User: The target is 3-phosphoglycerate kinase from Pseudomonadaceae, possibly just one domain: MKTIGYLLFALLPLTAHAATYPIDVDQQLNGADINVTPQVIDRDLAGLLLLNYGETAAVCTAVFQNGPEAPRTRRTELQPGERKALTSKFKRDVIRLRVKLTCEPQ
The starting minibinder is: SPYLEPVKGMSNREIAEYLLEQARELKRRAEGLEPRRAEDLTELLDETMRNVRALAGTINRYAEGYLRRLHLIRQVIEANQ

Predicted complex (target, then binder):
């Protein structure tokens, strides 16, 4: 009856299952030409990949909200053609992430 | 899956070695970032290397997830250099 023990013990090694949760991005780009790609990096680590595909620089501010946790604010400037990643690590695993992204052309 | 292209045709041992090499290189690069970001990425890369070592015998079952994770980490590093 050793096979039953192996099956139960094989459950959930601390492996990188593809962590997945919805990331809702509320965008206010104010005319900036920003492509926004949310990324689930891990269960408690998310990113927002930003690309300025326009000809005008922009300053972007992202507020990451993971349920009741204190919001995490990240800011960056993007020159034309530039890519930036804004990332945030949370104290709790994410079930659903909300991000408010505001960009202002410069 | 485009993430699996670099390891197409590899054995489990070869896949695990590839993943460990890629994770070690990304860790070295992440240590050049600002401290907060470096800590988050290097912690995840250390965990990834531990898990790849533990799963090396069956890594083909998990390879796509690890390759995707490394790809995302690389994008973050490259976007912030």
Where do they meet?

Model: Binder helices 2 and 3 lie against target strands carrying Gln39 to Asp42 and Lys84 to Lys89, and a helical stretch around Thr15 and Ala16. All structures and binding outcomes here are computed, with no experiment behind them.

User: What does Asn60Ala do in the binder?

Model: Asn60, in helix 3, has no lasting contact with the target. Predicted affinity falls sharply, and the variant has no reliable docking position. The contacts do not explain this.

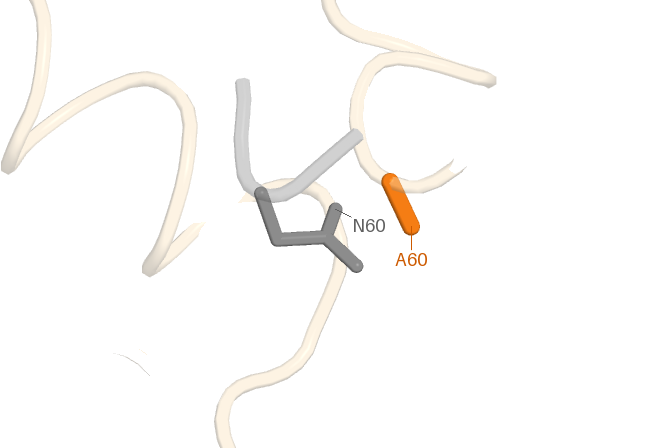
Asn60Ala, with no target residue near enough to draw; close-ups show old side chains in gray, new ones in orange and target residues in blue. Here and below, any dashes link polar atoms that lie close in one sampled model; the discussion ignores those that don't recur across predictions.

User: And Asn51Met with Leu55Thr?

Model: In helix 2, Asn51 rests against target Thr15, which Leu55 only grazes. The variant comes out far behind in the prediction. Its placement is uncertain, and neither substitution can be blamed alone.

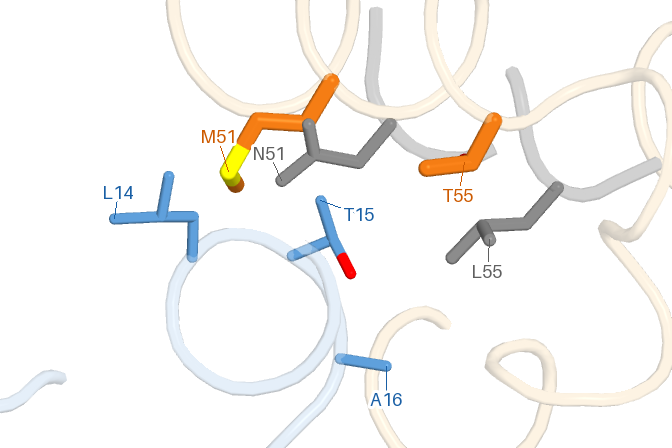
Asn51Met and Leu55Thr beside target Leu14, Thr15 and Ala16.

User: What about Tyr66Val with Ile73Leu?

Model: These helix 3 residues lightly touch target Thr15 and Ile41, respectively. The modelled interaction gets much weaker. No dependable arrangement emerges to show which change matters.

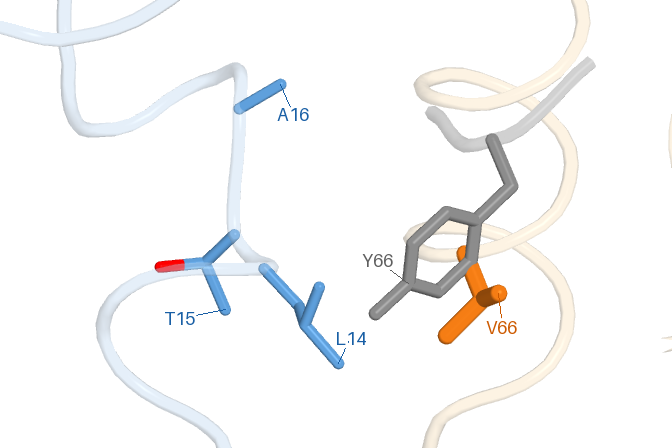
Tyr66Val near target Leu14, Thr15 and Ala16.

User: How does Glu47Arg fare?

Model: Glu47, in helix 2, sits near target Asp42, another negative charge. Reversing the charge is predicted to impair binding severely. Arginine's contacts cannot be assigned with confidence, but the glutamate may contribute more than that apparent repulsion suggests.

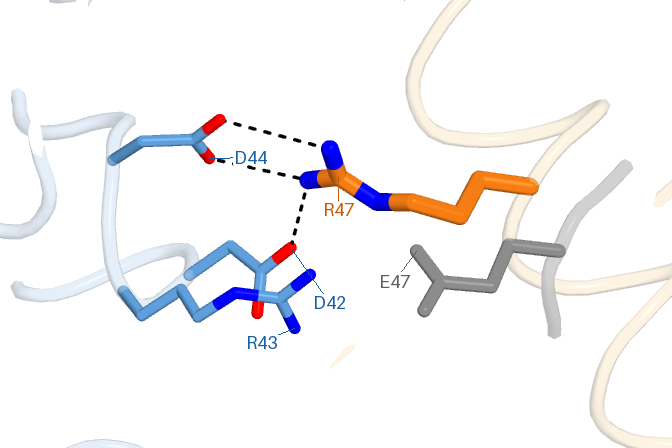
Glu47Arg with target Asp42, Arg43 and Asp44.

User: And Arg69Tyr?

Model: Arg69, in helix 3, lies against target Ala16 and forms a salt bridge with Asp42. Predicted affinity drops steeply. The variant finds no convincing fit, plausibly because neutral tyrosine cannot replace the charge pair.

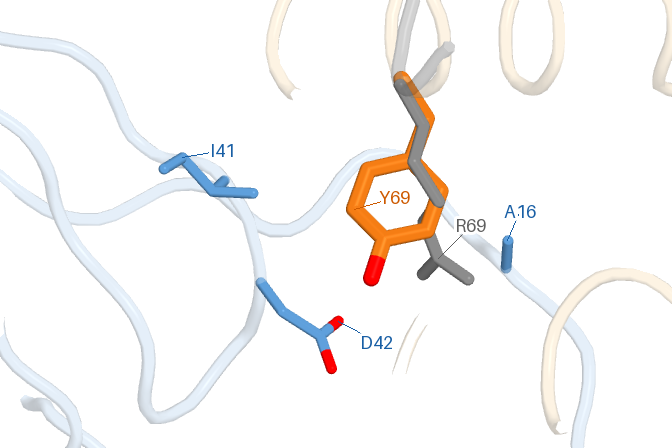
Arg69Tyr overlaid on the parent's pose, with target Ala16, Ile41 and Asp42.

User: What happens with Tyr66Met?

Model: This changes only the tyrosine that brushes target Thr15. The variant lands far behind in the prediction, with no trustworthy placement. Both variants lacking this ring fare badly, so it may matter in a way its faint contact does not reveal.

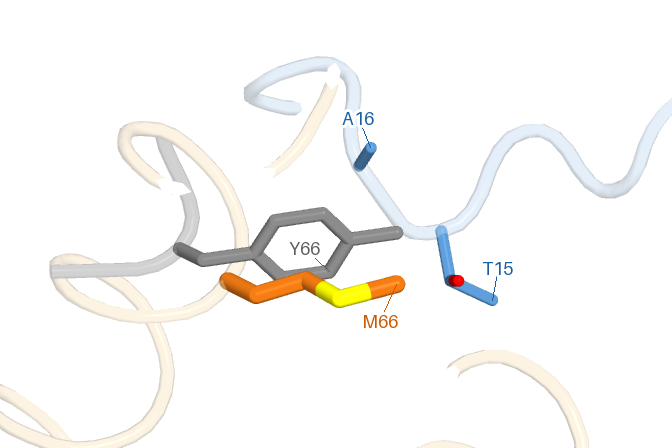
Tyr66Met beside target Thr15 and Ala16.

User: What about Leu44Thr with Leu55Thr?

Model: Leu44, in helix 2, presses against target Asp42, while Leu55 grazes Thr15. The modelled interaction gets much stronger, and this becomes the parent sequence.

Thr44 contacts target Asp42 and Leu45 and hydrogen-bonds to Lys89, whereas Thr55 has no steady partner. Binder Asp40 gains a hydrogen bond to the Lys89 backbone, Glu43 trades its salt bridge with that lysine for packing, and Glu47 now lies near target Asp44. A small polar residue probably suits this charged patch better than leucine, although Leu44Thr is never tested alone.

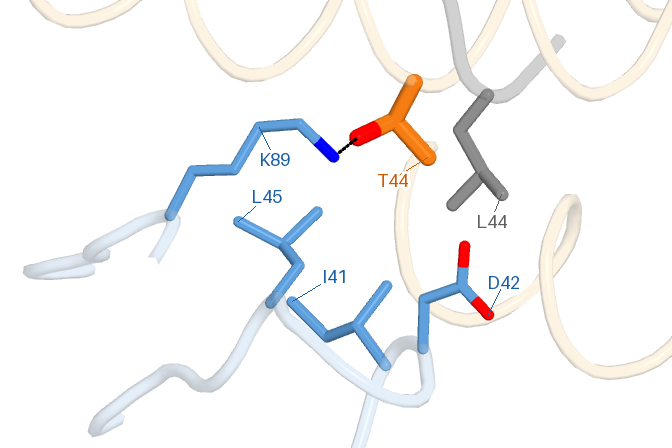
Leu44Thr among target Ile41, Asp42, Leu45 and Lys89.

User: What does Arg69Tyr do in this parent?

Model: Here Arg69 lies against target Ile41 and Asp42 and keeps its salt bridge. Predicted affinity again falls sharply. With no reliable complex, the two threonines appear unable to make up for the missing arginine.

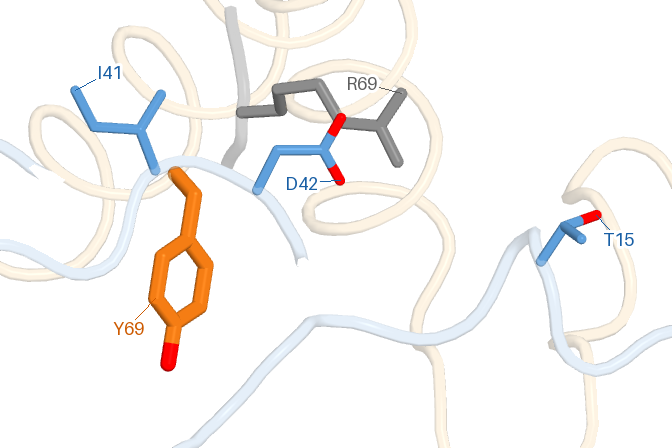
Arg69Tyr overlaid on the parent's pose, with target Thr15, Ile41 and Asp42.

User: And Arg36Asn?

Model: Arg36, in helix 2, leans on target Arg74 despite their shared positive charge. The prediction is essentially unchanged, so the parent sequence stays. Asn36 makes no steady contact, while binder Arg37 gains a hydrogen bond to target Thr76. Lost packing and relieved repulsion may roughly cancel.

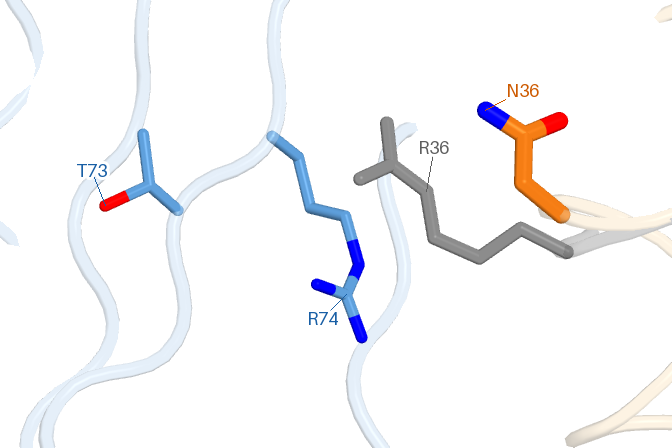
Arg36Asn near target Thr73 and Arg74.

User: How about Arg69Phe?

Model: This replaces the arginine paired with target Asp42. The modelled interaction weakens greatly, leaving the binder's position uncertain. As with tyrosine, an aromatic ring seems a poor substitute for a flexible, positive side chain.

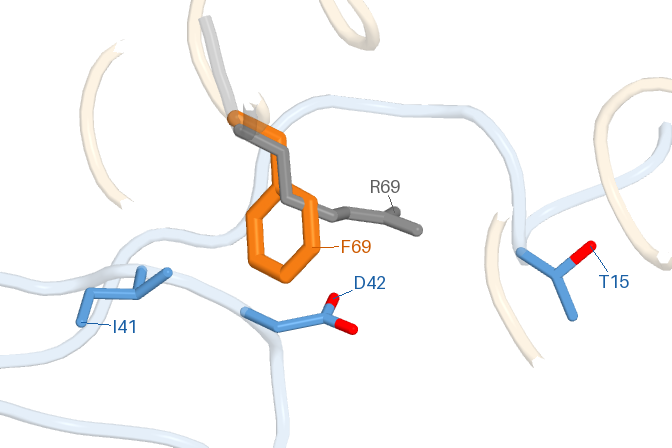
Arg69Phe overlaid on the parent's pose, with target Thr15, Ile41 and Asp42.

User: And next door, Arg68Tyr?

Model: Arg68, in helix 3, hydrogen-bonds to the backbone of target Val40. The variant comes out behind in the prediction. Tyr68 finds no lasting partner, so the lost bond is the likely cost.

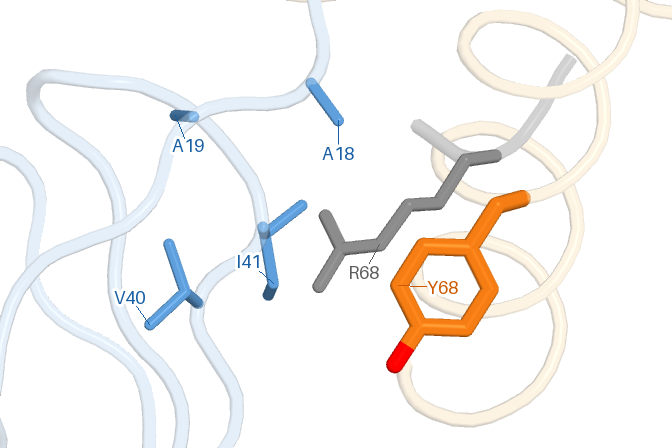
Arg68Tyr with target Ala18, Ala19, Val40 and Ile41.

User: What does Glu47Tyr do?

Model: In this parent, Glu47 is near target Asp42 and Asp44 and forms a salt bridge with Lys89. Predicted affinity falls. Tyr47 touches and hydrogen-bonds to target Thr15, and binder Leu72 reaches Gln39. However, the salt bridge goes, as do the hydrogen bonds from binder Asp40 and Thr44 to Lys89. That network is probably worth more than the new contacts.

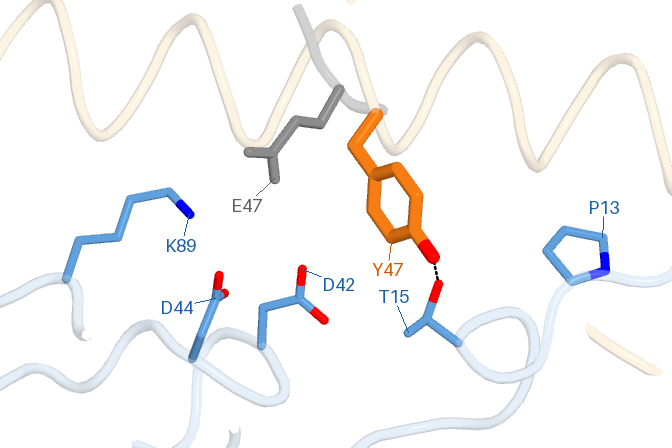
Glu47Tyr with target Thr15, Asp42, Asp44 and Lys89.

User: What if Arg36Thr accompanies Arg68Tyr?

Model: The two arginines contact target Arg74 and the Val40 backbone, respectively. The pair is predicted to impair binding greatly. Thr36 only skims Arg74, and Tyr68 again has no steady contact. The loss exceeds that of Arg68Tyr alone, suggesting that Thr36 adds a cost in this setting, even though asparagine is tolerated there.

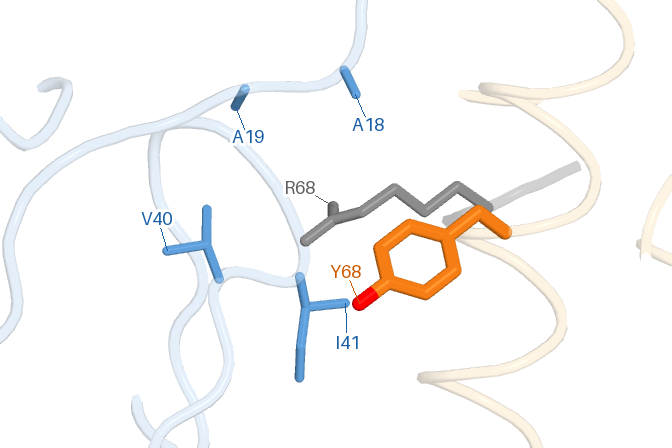
Arg68Tyr in the double variant, with target Ala18, Ala19, Val40 and Ile41.

User: And Gly65Ser with Leu72Phe?

Model: In helix 3, Gly65 grazes target Ala16 and Ala18, and Leu72 rests on Ile41. The modelled interaction gets weaker. Ser65 hydrogen-bonds to the Ala16 backbone and meets Ala18, while Phe72 covers target Gln39 and Ile41. These added contacts do not explain the decline, and the two effects cannot be separated.

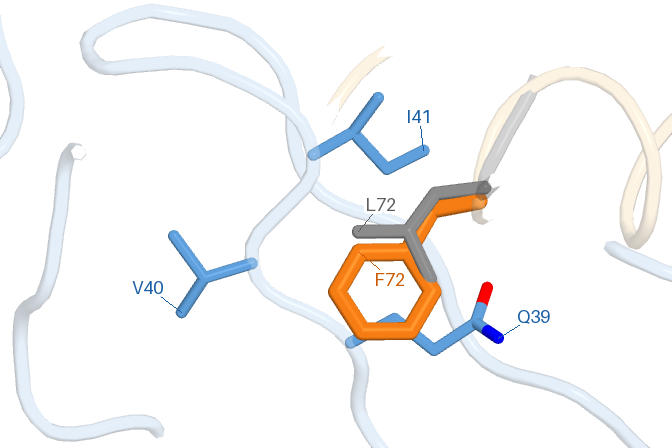
Leu72Phe beside target Gln39, Val40 and Ile41.

User: How does Arg37Ile fare?

Model: Arg37, in helix 2, hydrogen-bonds to the backbone of target Ala85. Predicted affinity rises, and the substitution joins the parent sequence. Ile37 only brushes target Ala85 and Thr87, but binder Asp40 now contacts Leu45 and hydrogen-bonds to Thr87 in place of the Lys89 backbone. The benefit may therefore be indirect, through a better seating of Asp40.

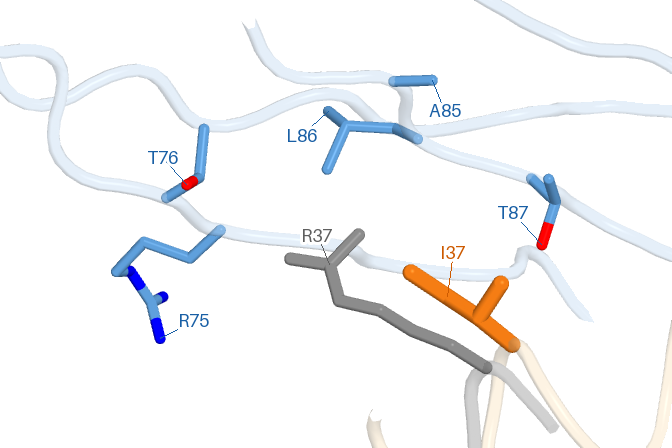
Arg37Ile near target Thr76, Ala85 and Thr87.

User: What about Ile37His with Gln75Met?

Model: Ile37 has those light contacts, and Gln75, in helix 3, hydrogen-bonds to target Gln39. The variant comes out far behind in the prediction. His37 touches and hydrogen-bonds to target Thr87, while binder Asp40 leaves Thr87 and Leu45 and regains its bond to the Lys89 backbone. Met75 merely grazes target Leu49. Competition for Thr87, the lost Gln39 bond, or both could be responsible.

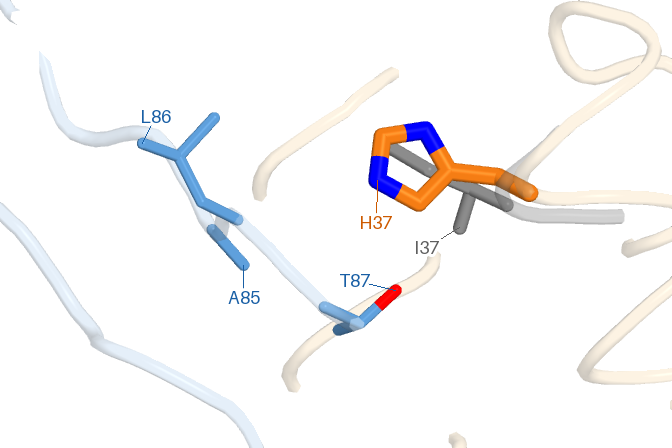
Ile37His beside target Ala85, Leu86 and Thr87.

User: Which sequence ranks highest overall?

Model: The one carrying Arg37Ile, Leu44Thr and Leu55Thr, which has a confidently modelled interface and is far ahead of the start in the prediction: SPYLEPVKGMSNREIAEYLLEQARELKRRAEGLEPRIAEDLTETLDETMRNVRATAGTINRYAEGYLRRLHLIRQVIEANQ

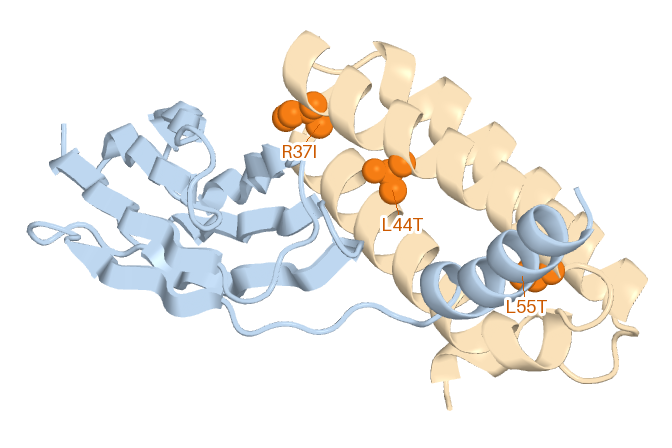
The final complex, with the target pale blue, the binder pale orange and the side chains changed by Arg37Ile, Leu44Thr and Leu55Thr as orange spheres.

User: What does this target want from a binder?

Model: On binder helix 3, the predictions favor Arg69 to pair with target Asp42 and Arg68 to bond to the Val40 backbone. In the best model, nonpolar Leu72 and Ile73 cover target Ile41, Val76 and Ala79 lie over Ala85, and Tyr62 and Tyr66 meet Ala16. The amides of binder Gln75 and Asn80 bond to target Gln39 and the Ala85 backbone.

On helix 2, they favor a polar group around target Lys89: acidic Asp40 and Glu47, and small Thr44, introduced together with Thr55. Isoleucine is preferred to arginine at binder position 37, and position 36 tolerates asparagine.

They argue against aromatic residues at binder positions 68 and 69, and against replacing Glu47, Tyr66 or Asn60. Neither removing a like-charge pair nor adding contacts is enough by itself to raise predicted affinity.